The surface covered by this minibinder lay along a helix near the N-terminus of its target, a DUF3168 domain-containing protein from Coriobacteriia, and spread onto the neighbouring loops. Small alanines lined the helix, with an arginine and a histidine among them, while the loops contributed valine, proline and isoleucine. The 63-residue binder met this patch mainly with its third helix and one loop.

Target sequence: MRLNAQAVVRAHLAAELPDAEVGVKVPNPRPPSFVLVQREGGSMKDAYRDGPGIGVTCWGQTEAKAYDLAERASRAMLSLERVPGVASVAEEALRSDPDPEDSSPRWYGSYTLVTYQINS

Starting binder: MTLDEIEAAAATFAEDPSLLKRTMRYIAARPALVTPDATLDEALSVVRLFYLQMREREREARR

Structure prediction before any mutation:
């Protein structure tokens, strides 16, 4: 069975960041502390490994709160390397990324994972 | 889709039915982990994540 990396990351962050709502789509209205998880490409490395790119976008009510959430999300993302089925996690970027709709404070992190498939 | 249906489908990769039941109880207590609109594929990936973590923790606890 194939591992859905977006779903796994969302659930992991939901478990590690109980003070924020974590989703794969931004709800309307957006919660004050919200984390968006999206698969941003990546391809199979071979028959047993996937190489997903994952974007993690964190909103907060202030710049400091958005950064704090993003920093904690970064720690949680890097901890996935210790999870069975995840071979590696690399943070590619962590940057301020104000919401283009309304300039709300948000921070964006970009991650590359190597994950093992669930065998048939 | 119900948690019972998800558990039945997870039996294909979960060699320890007792551990799978404990994993499903952990997930049931934490609604944020498997959202109501999750597809079967998404739900099974999440169950696998926590099943393997719980298995590793239990193996370490026995040492």
């Amino acid at each position: 069975m194939r591992l859905n990396a977006q779903a796994v990351v969302r659930a992991h962050l939901a478990a590690e960041l109980p003070d924020a709502e974590v989703g794969v789509k931004v709800p309307n209205p957006r919660p004050p502390s919200f984390v968006l998880v999206q698969r941003e490409g990546g391809s199979m490395k071979d028959a047993y490994r996937d190489g997903p790119g994952i974007g993690v976008t964190c909103w907060g009510q202030t710049e400091a709160k958005a950064y704090d959430l993003a920093e904690r999300a970064s720690r949680a993302m890097l901890s996935l390397e210790r999870v069975p089925g995840v071979a590696s996690v690399a943070e590619e970027a962590l940057r301020s990324d104000p919401d283009p709709e309304d300039s709300s404070p948000r921070w964006y992190g970009s991650y590359t994972l190597v994950t093992y498939q669930i065998n048939s | 889709m119900t948690l019972d249906e998800i558990e039945a489908a997870a039996a294909t990769f979960a060699e320890d039915p007792s551990l799978l039941k404990r994993t499903m109880r952990y997930i049931a207590a934490r609604p944020a982990l498997v959202t109501p609109d999750a597809t079967l594929d998404e739900a099974l990936s999440v169950v696998r994540l926590f099943y393997l973590q719980m298995r590793e923790r239990e193996r370490e606890a026995r040492r």

All structures and binding effects described here, however plausible, were computed and not measured. Each variant was made from the best design so far, called the reference, and compared with it. Mutations always refer to the binder.

## Variant 1: F13V

F13, in the binder's first helix, had no steady contact with the target. Replacing it with valine left predicted binding about the same, and the starting design remained the reference. The smaller side chain found no steady partner either, and a new contact between binder T35 and target R10 brought no clear benefit.

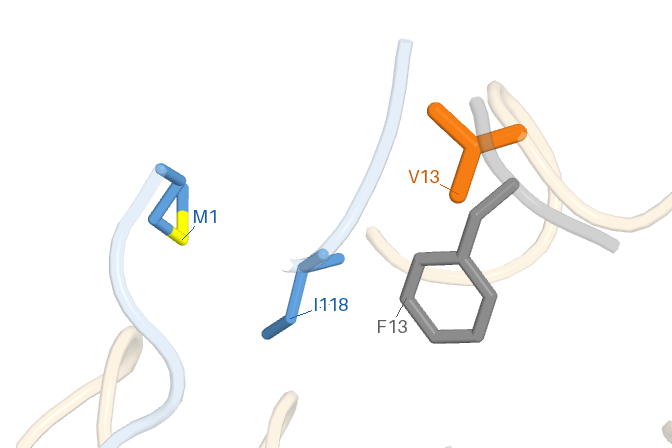
F13V near target M1 and I118, with the old side chain in gray, the new one in orange and target residues in blue. The close-ups each come from a single predicted structure, whose polar contacts are dashed; the text goes by what most predictions agree on, which may be fewer bonds.

## Variant 2: L44K/Q53L

Both mutations fell in the third helix, where L44 had no steady target partner and Q53 rested against target V83. The pair made a poorer predicted binder and was dropped. With no reliable pose to inspect, the loss could not be assigned to the added charge or to the loss of the glutamine.

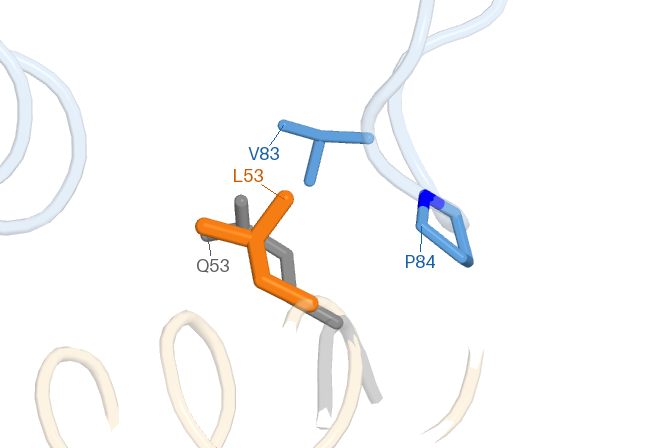
Q53L beside target V83 and P84.

## Variant 3: R48Q/L49G

Binder R48 lay against target I118, and L49 reached target V8, H12 and V83. With glutamine and glycine in their places, the design was a much poorer predicted binder, and its position on the target became uncertain. Glycine removes the leucine's hydrophobic bulk and tends to weaken helices, a likely explanation, although R48Q may also have contributed.

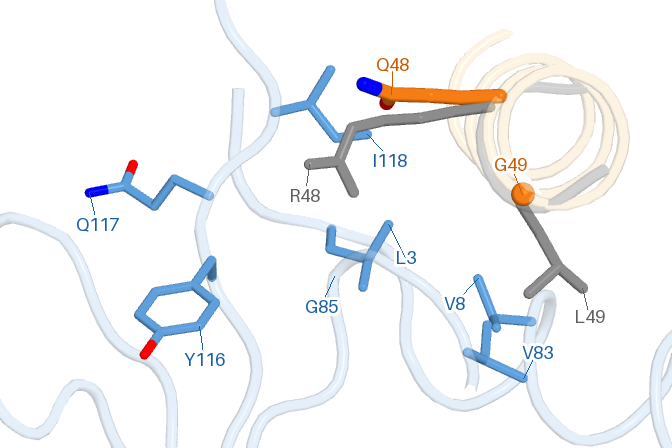
R48Q/L49G with target L3, V8, V83, G85, Y116, Q117 and I118.

## Variant 4: L33S

In the binder's loop, L33 formed a backbone hydrogen bond to target R10 and covered target A14 and A15. Serine here gave a far poorer predicted binder, without a dependable pose. It could in principle make the same backbone bond, so the missing hydrophobic cover for the alanines was the likelier problem.

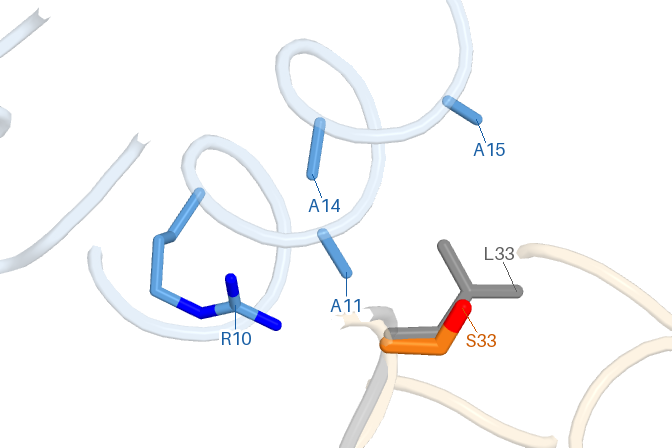
L33S with target R10, A11, A14 and A15.

## Variant 5: V46F

Binder V46 sat against A7 and A11, one turn apart on the target helix. The phenylalanine variant was a much poorer predicted binder and could not be placed with confidence. Alanines let a partner helix come very close, and there was probably no room for an aromatic ring.

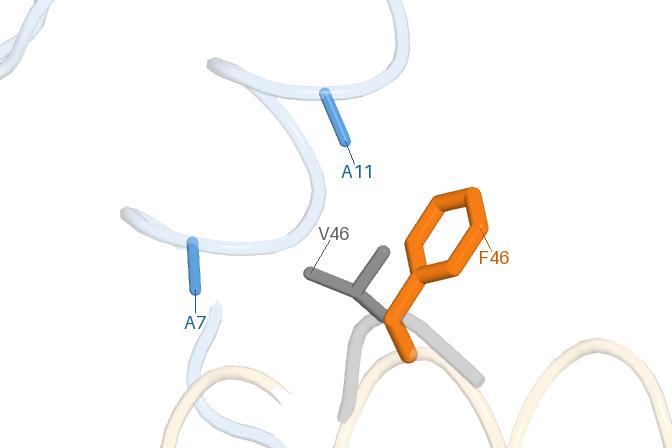
V46F facing target A7 and A11.

## Variant 6: Q53V

This time binder Q53, the neighbour of target V83, was changed alone. Valine produced a poorer predicted binder, so the glutamine stayed. The contact with V83 survived and did not explain the loss, though a β-branched residue may have suited the helix less well.

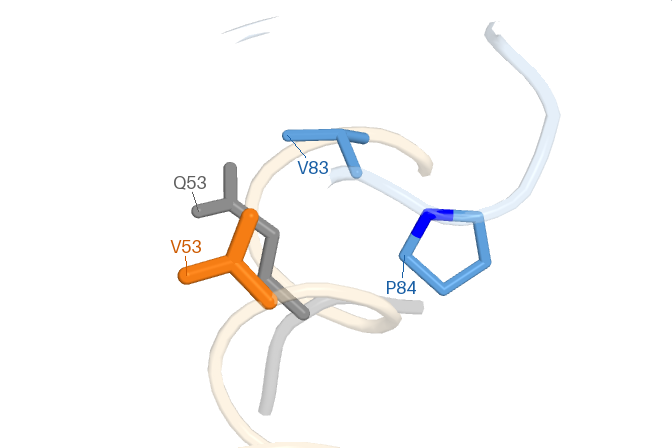
Q53V beside target V83 and P84.

## Variant 7: E42S/L44P

Binder E42 leaned on target A7, while L44 still had no steady partner. Together, serine and proline made a far poorer predicted binder with no trustworthy pose. Proline lacks the backbone NH that a helix needs and may have distorted this one, but its effect could not be separated from losing the glutamate.

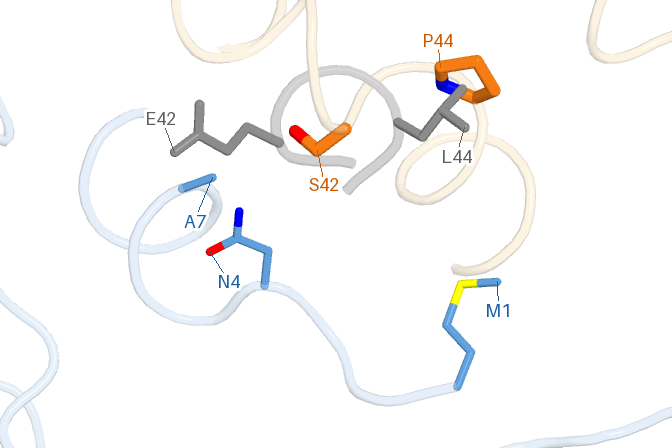
E42S/L44P with target M1, N4 and A7.

## Variant 8: F13Y/A32S

Each mutation added a hydroxyl group: one to F13, which had no steady target contact, and one to A32, whose backbone hydrogen-bonded to target R10. The result was a much better predicted binder, and it became the reference.

Y13 now lay against target I118, N119 and S120, while S32 kept the bond to R10. Binder S45 also gained contact with target L3, and binder E56 with target P84. Tyrosine's polar tip may have suited the partly polar end of the target chain, drawing the first helix into the interface. Neither mutation was tested alone, so they shared the credit.

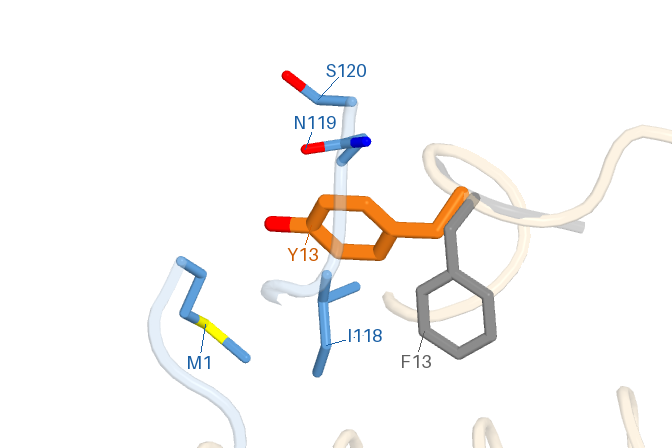
F13Y near target M1, I118, N119 and S120.

## Variant 9: L33Y

In the new reference, binder L33 covered target A11, A14 and A15 and still bonded to R10 through its backbone. Tyrosine made this a much poorer predicted binder. The hydrogen bond remained, but of the three alanines only A15 was still touched. Taken with the serine result, this suggested that the shallow patch needed a hydrophobic side chain of about leucine's size and shape.

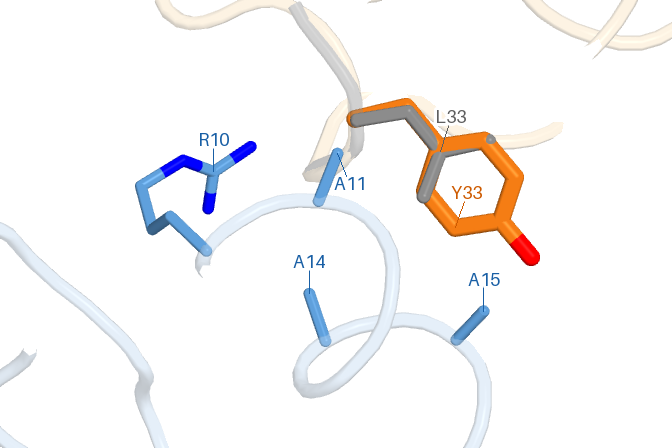
L33Y with target R10, A11, A14 and A15.

## Variant 10: E42R

Arginine reversed the charge of binder E42, which rested on target A7. A far poorer predicted binder resulted, with no convincing pose. Repulsion from nearby target R10 was one possible cause, and crowding by the longer side chain was another.

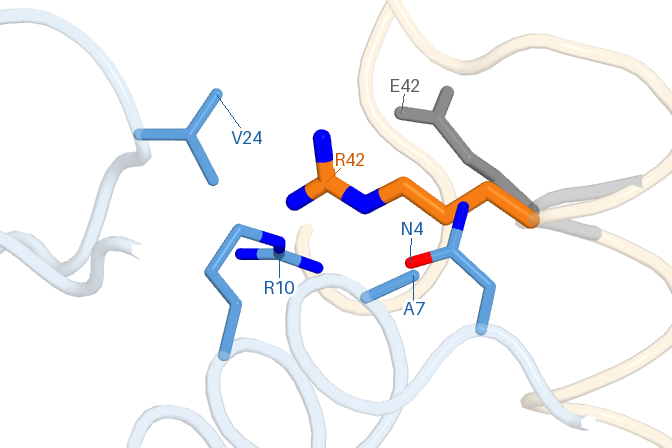
E42R laid onto the reference pose, with target N4, A7, R10 and V24.

## Variant 11: S45Y

Binder S45 nestled against target L3 and N4 and hydrogen-bonded to the backbone of N4. With tyrosine there, the design was a much poorer predicted binder and had no well-defined placement. Although tyrosine also has a hydroxyl, it carries it beyond a bulky ring, probably too far out for the same bond.

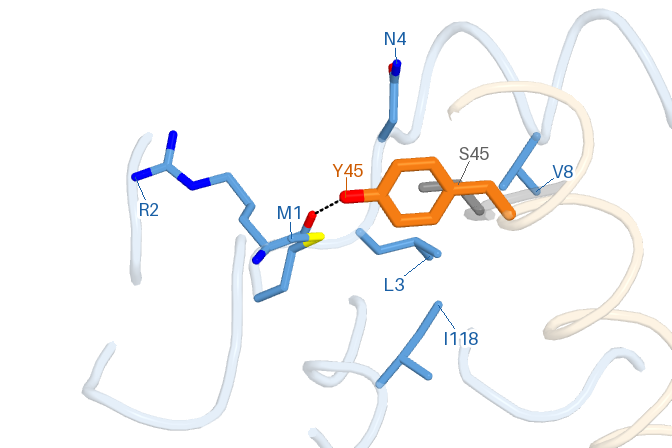
S45Y with target M1, R2, L3, N4, V8 and I118.

## Variant 12: Y13W

Binder Y13, which spanned target I118, N119 and S120, was enlarged to tryptophan. This was a poorer predicted binder, and tyrosine was retained. W13 touched only I118, suggesting that the larger ring could serve the hydrophobic residue but fitted the polar pair less well.

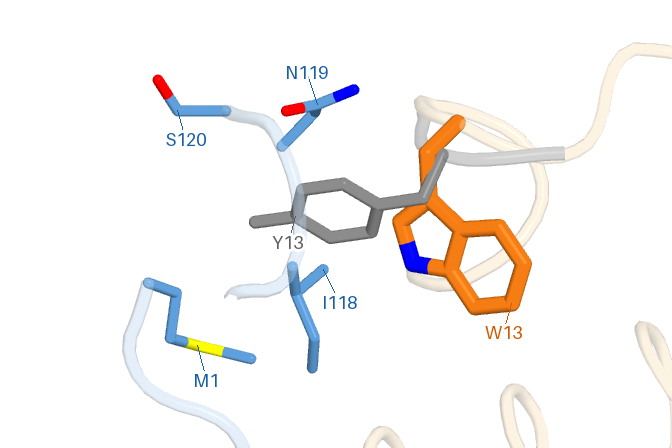
Y13W near target M1, I118, N119 and S120.

## Variant 13: E42D

Aspartate kept the charge of binder E42, the partner of target A7, but shortened it by one carbon. The variant was a far poorer predicted binder. D42 still touched A7 and made a hydrogen bond to target N4, but binder D41 lost its own bond to N4, and Y13 lost target I118 and N119. Charge alone was evidently not enough, and the shorter acid may have displaced its neighbour and shifted the binder.

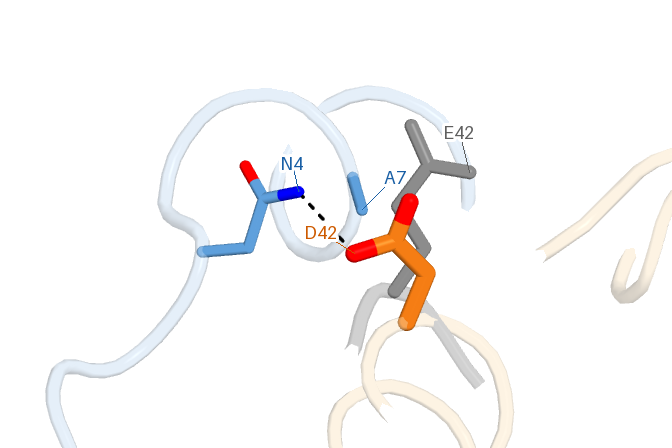
E42D with target N4 and A7.

## Variant 14: D41S/E42H

These mutations replaced two adjacent binder acids: D41, hydrogen-bonded to target N4, and E42, against target A7. The design came out a much poorer predicted binder, with an unreliable pose. Either could have been responsible, though the outcome matched every other variant that had given up E42.

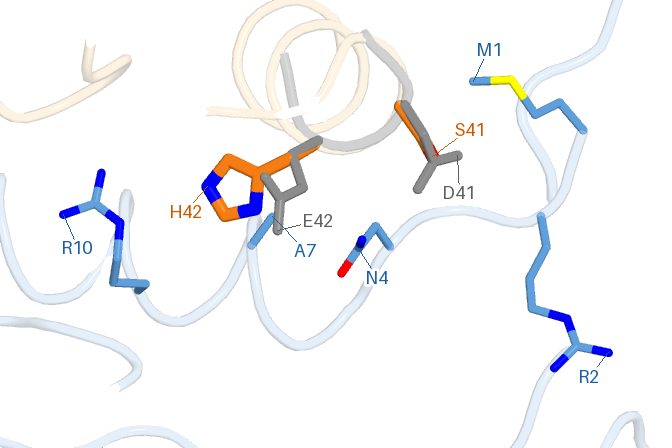
D41S/E42H laid onto the reference pose, with target M1, R2, N4, A7 and R10.

## Variant 15: S45G/F50Y

Glycine removed the S45 side chain from its place against target L3 and N4, and tyrosine replaced F50, which covered target A11 and A15. The combination was a far poorer predicted binder.

G45 only grazed target L3 and V8, and Y50 only brushed A11, H12 and A15. Binder L44 also lost contact with target M1, as did V46 with target A7. The third helix appeared to have loosened, perhaps for want of the serine's hydrogen bond, but the two mutations were not separated.

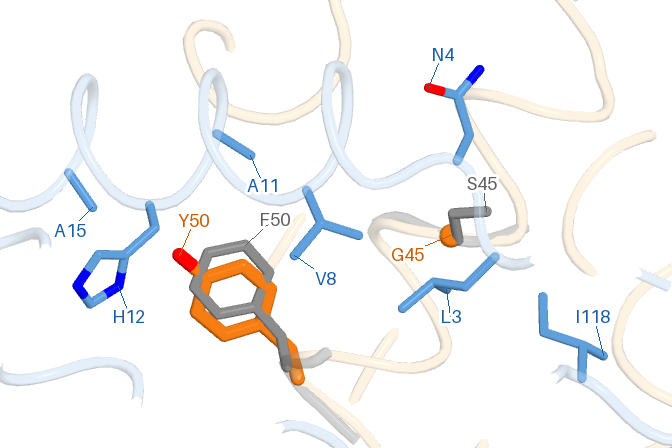
S45G/F50Y with target L3, N4, V8, A11, H12, A15 and I118.

## Variant 16: L44K

Binder L44 touched target M1 in this reference, and lysine was now tried there alone. It yielded a much poorer predicted binder. K44 made no steady contact, binder Y13 lost target I118 and N119, and binder D41 lost its bond to target N4. A charged group probably suited the methionine badly, unsettling the contacts around it.

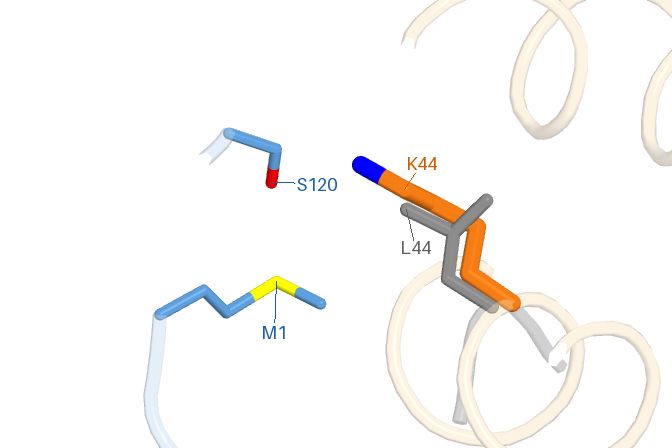
L44K near target M1 and S120.

## Variant 17: F50W

Tryptophan enlarged the ring of binder F50, which lay over target A11 and A15. This design was a better predicted binder and took over as the reference.

W50 touched target A11 and H12. Binder R48 gained a hydrogen bond to the backbone of target I118, while L33 let go of target A15. The broad indole may have covered this stretch of helix more effectively, with a small adjustment in how the binder sat.

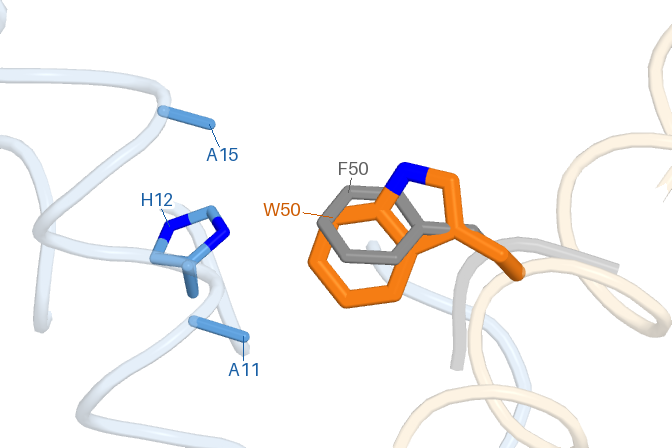
F50W over target A11, H12 and A15.

## Variant 18: R48M

Binder R48 now both lay against target I118 and hydrogen-bonded to its backbone. Exchanging it for methionine gave a better predicted binder, which became the reference.

M48 kept the side-chain contact without the hydrogen bond, binder L52 joined it on I118, and Y13 picked up contact with target S120. Methionine offers a long, flexible chain with no charge to bury, which probably suited the isoleucine better.

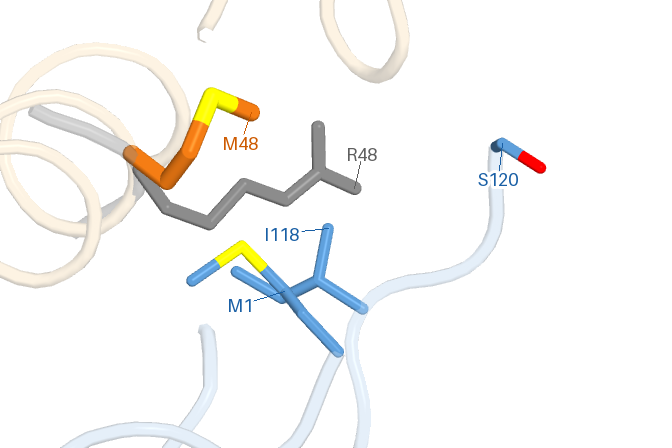
R48M with target M1, I118 and S120.

## Variant 19: L44F

Phenylalanine replaced binder L44 at its contact with target M1. The variant was a poorer predicted binder and was not kept. F44 still touched M1, but binder L52 lost target I118. The ring may have nudged the helix out of position, suggesting that shape mattered here as well as hydrophobicity.

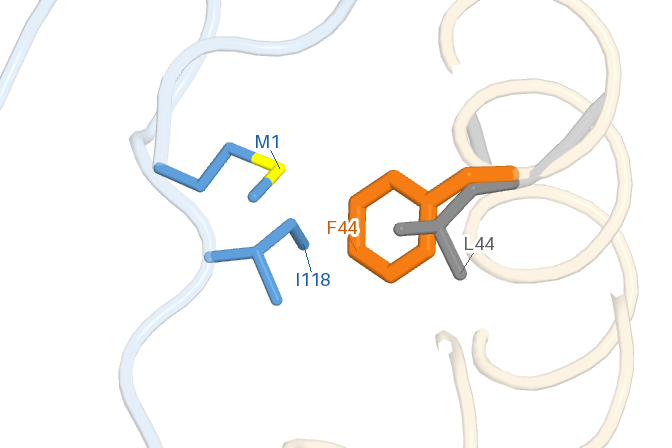
L44F near target M1 and I118.

## The final design

The best design was variant 18, carrying F13Y/A32S/R48M/F50W. It was a much better predicted binder than the start, and its interface was modelled with confidence.

Final binder: MTLDEIEAAAATYAEDPSLLKRTMRYIAARPSLVTPDATLDEALSVVMLWYLQMREREREARR

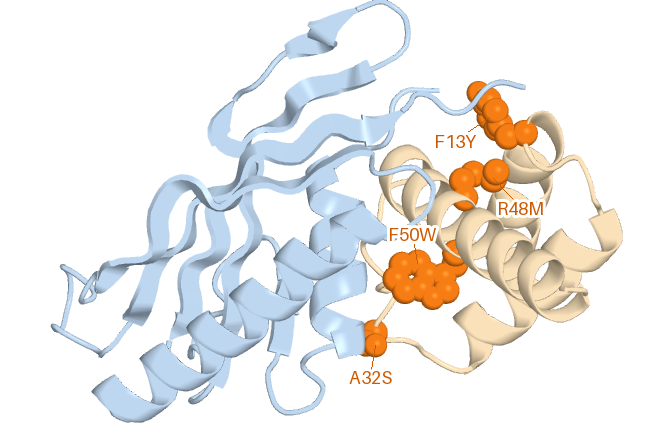
The final complex, with the target in pale blue, the binder in pale orange and side chains that differ from the start as orange spheres.

## What this target wants

Along the target helix, the predictions favored closely fitted hydrophobic side chains: leucine at binder position 33, compact valine at 46 and tryptophan at 50, all meeting target A11, with L49 against target V8 and V83. The binder backbone at 32 and 33 held target R10. Around target N4 and A7, they favored keeping the polar set of D41, E42 and S45, with glutamate at its full length and serine small enough to reach the target backbone.

At the target's chain ends, the preferred binder residues were leucine at 44 against M1, methionine at 48 against I118, and tyrosine at 13 spanning M1 and I118 to S120. Binder L52, Q53 and E56 covered the target loop at V83 and P84, where glutamine did better than valine at 53.

The predictions argued against the aromatic rings tried at 33, 44, 45 and 46, serine at 33, lysine at 44, tryptophan at 13 and every tested replacement of E42. Glycine or proline in the third helix also looked unfavorable, although each was tried only alongside another mutation.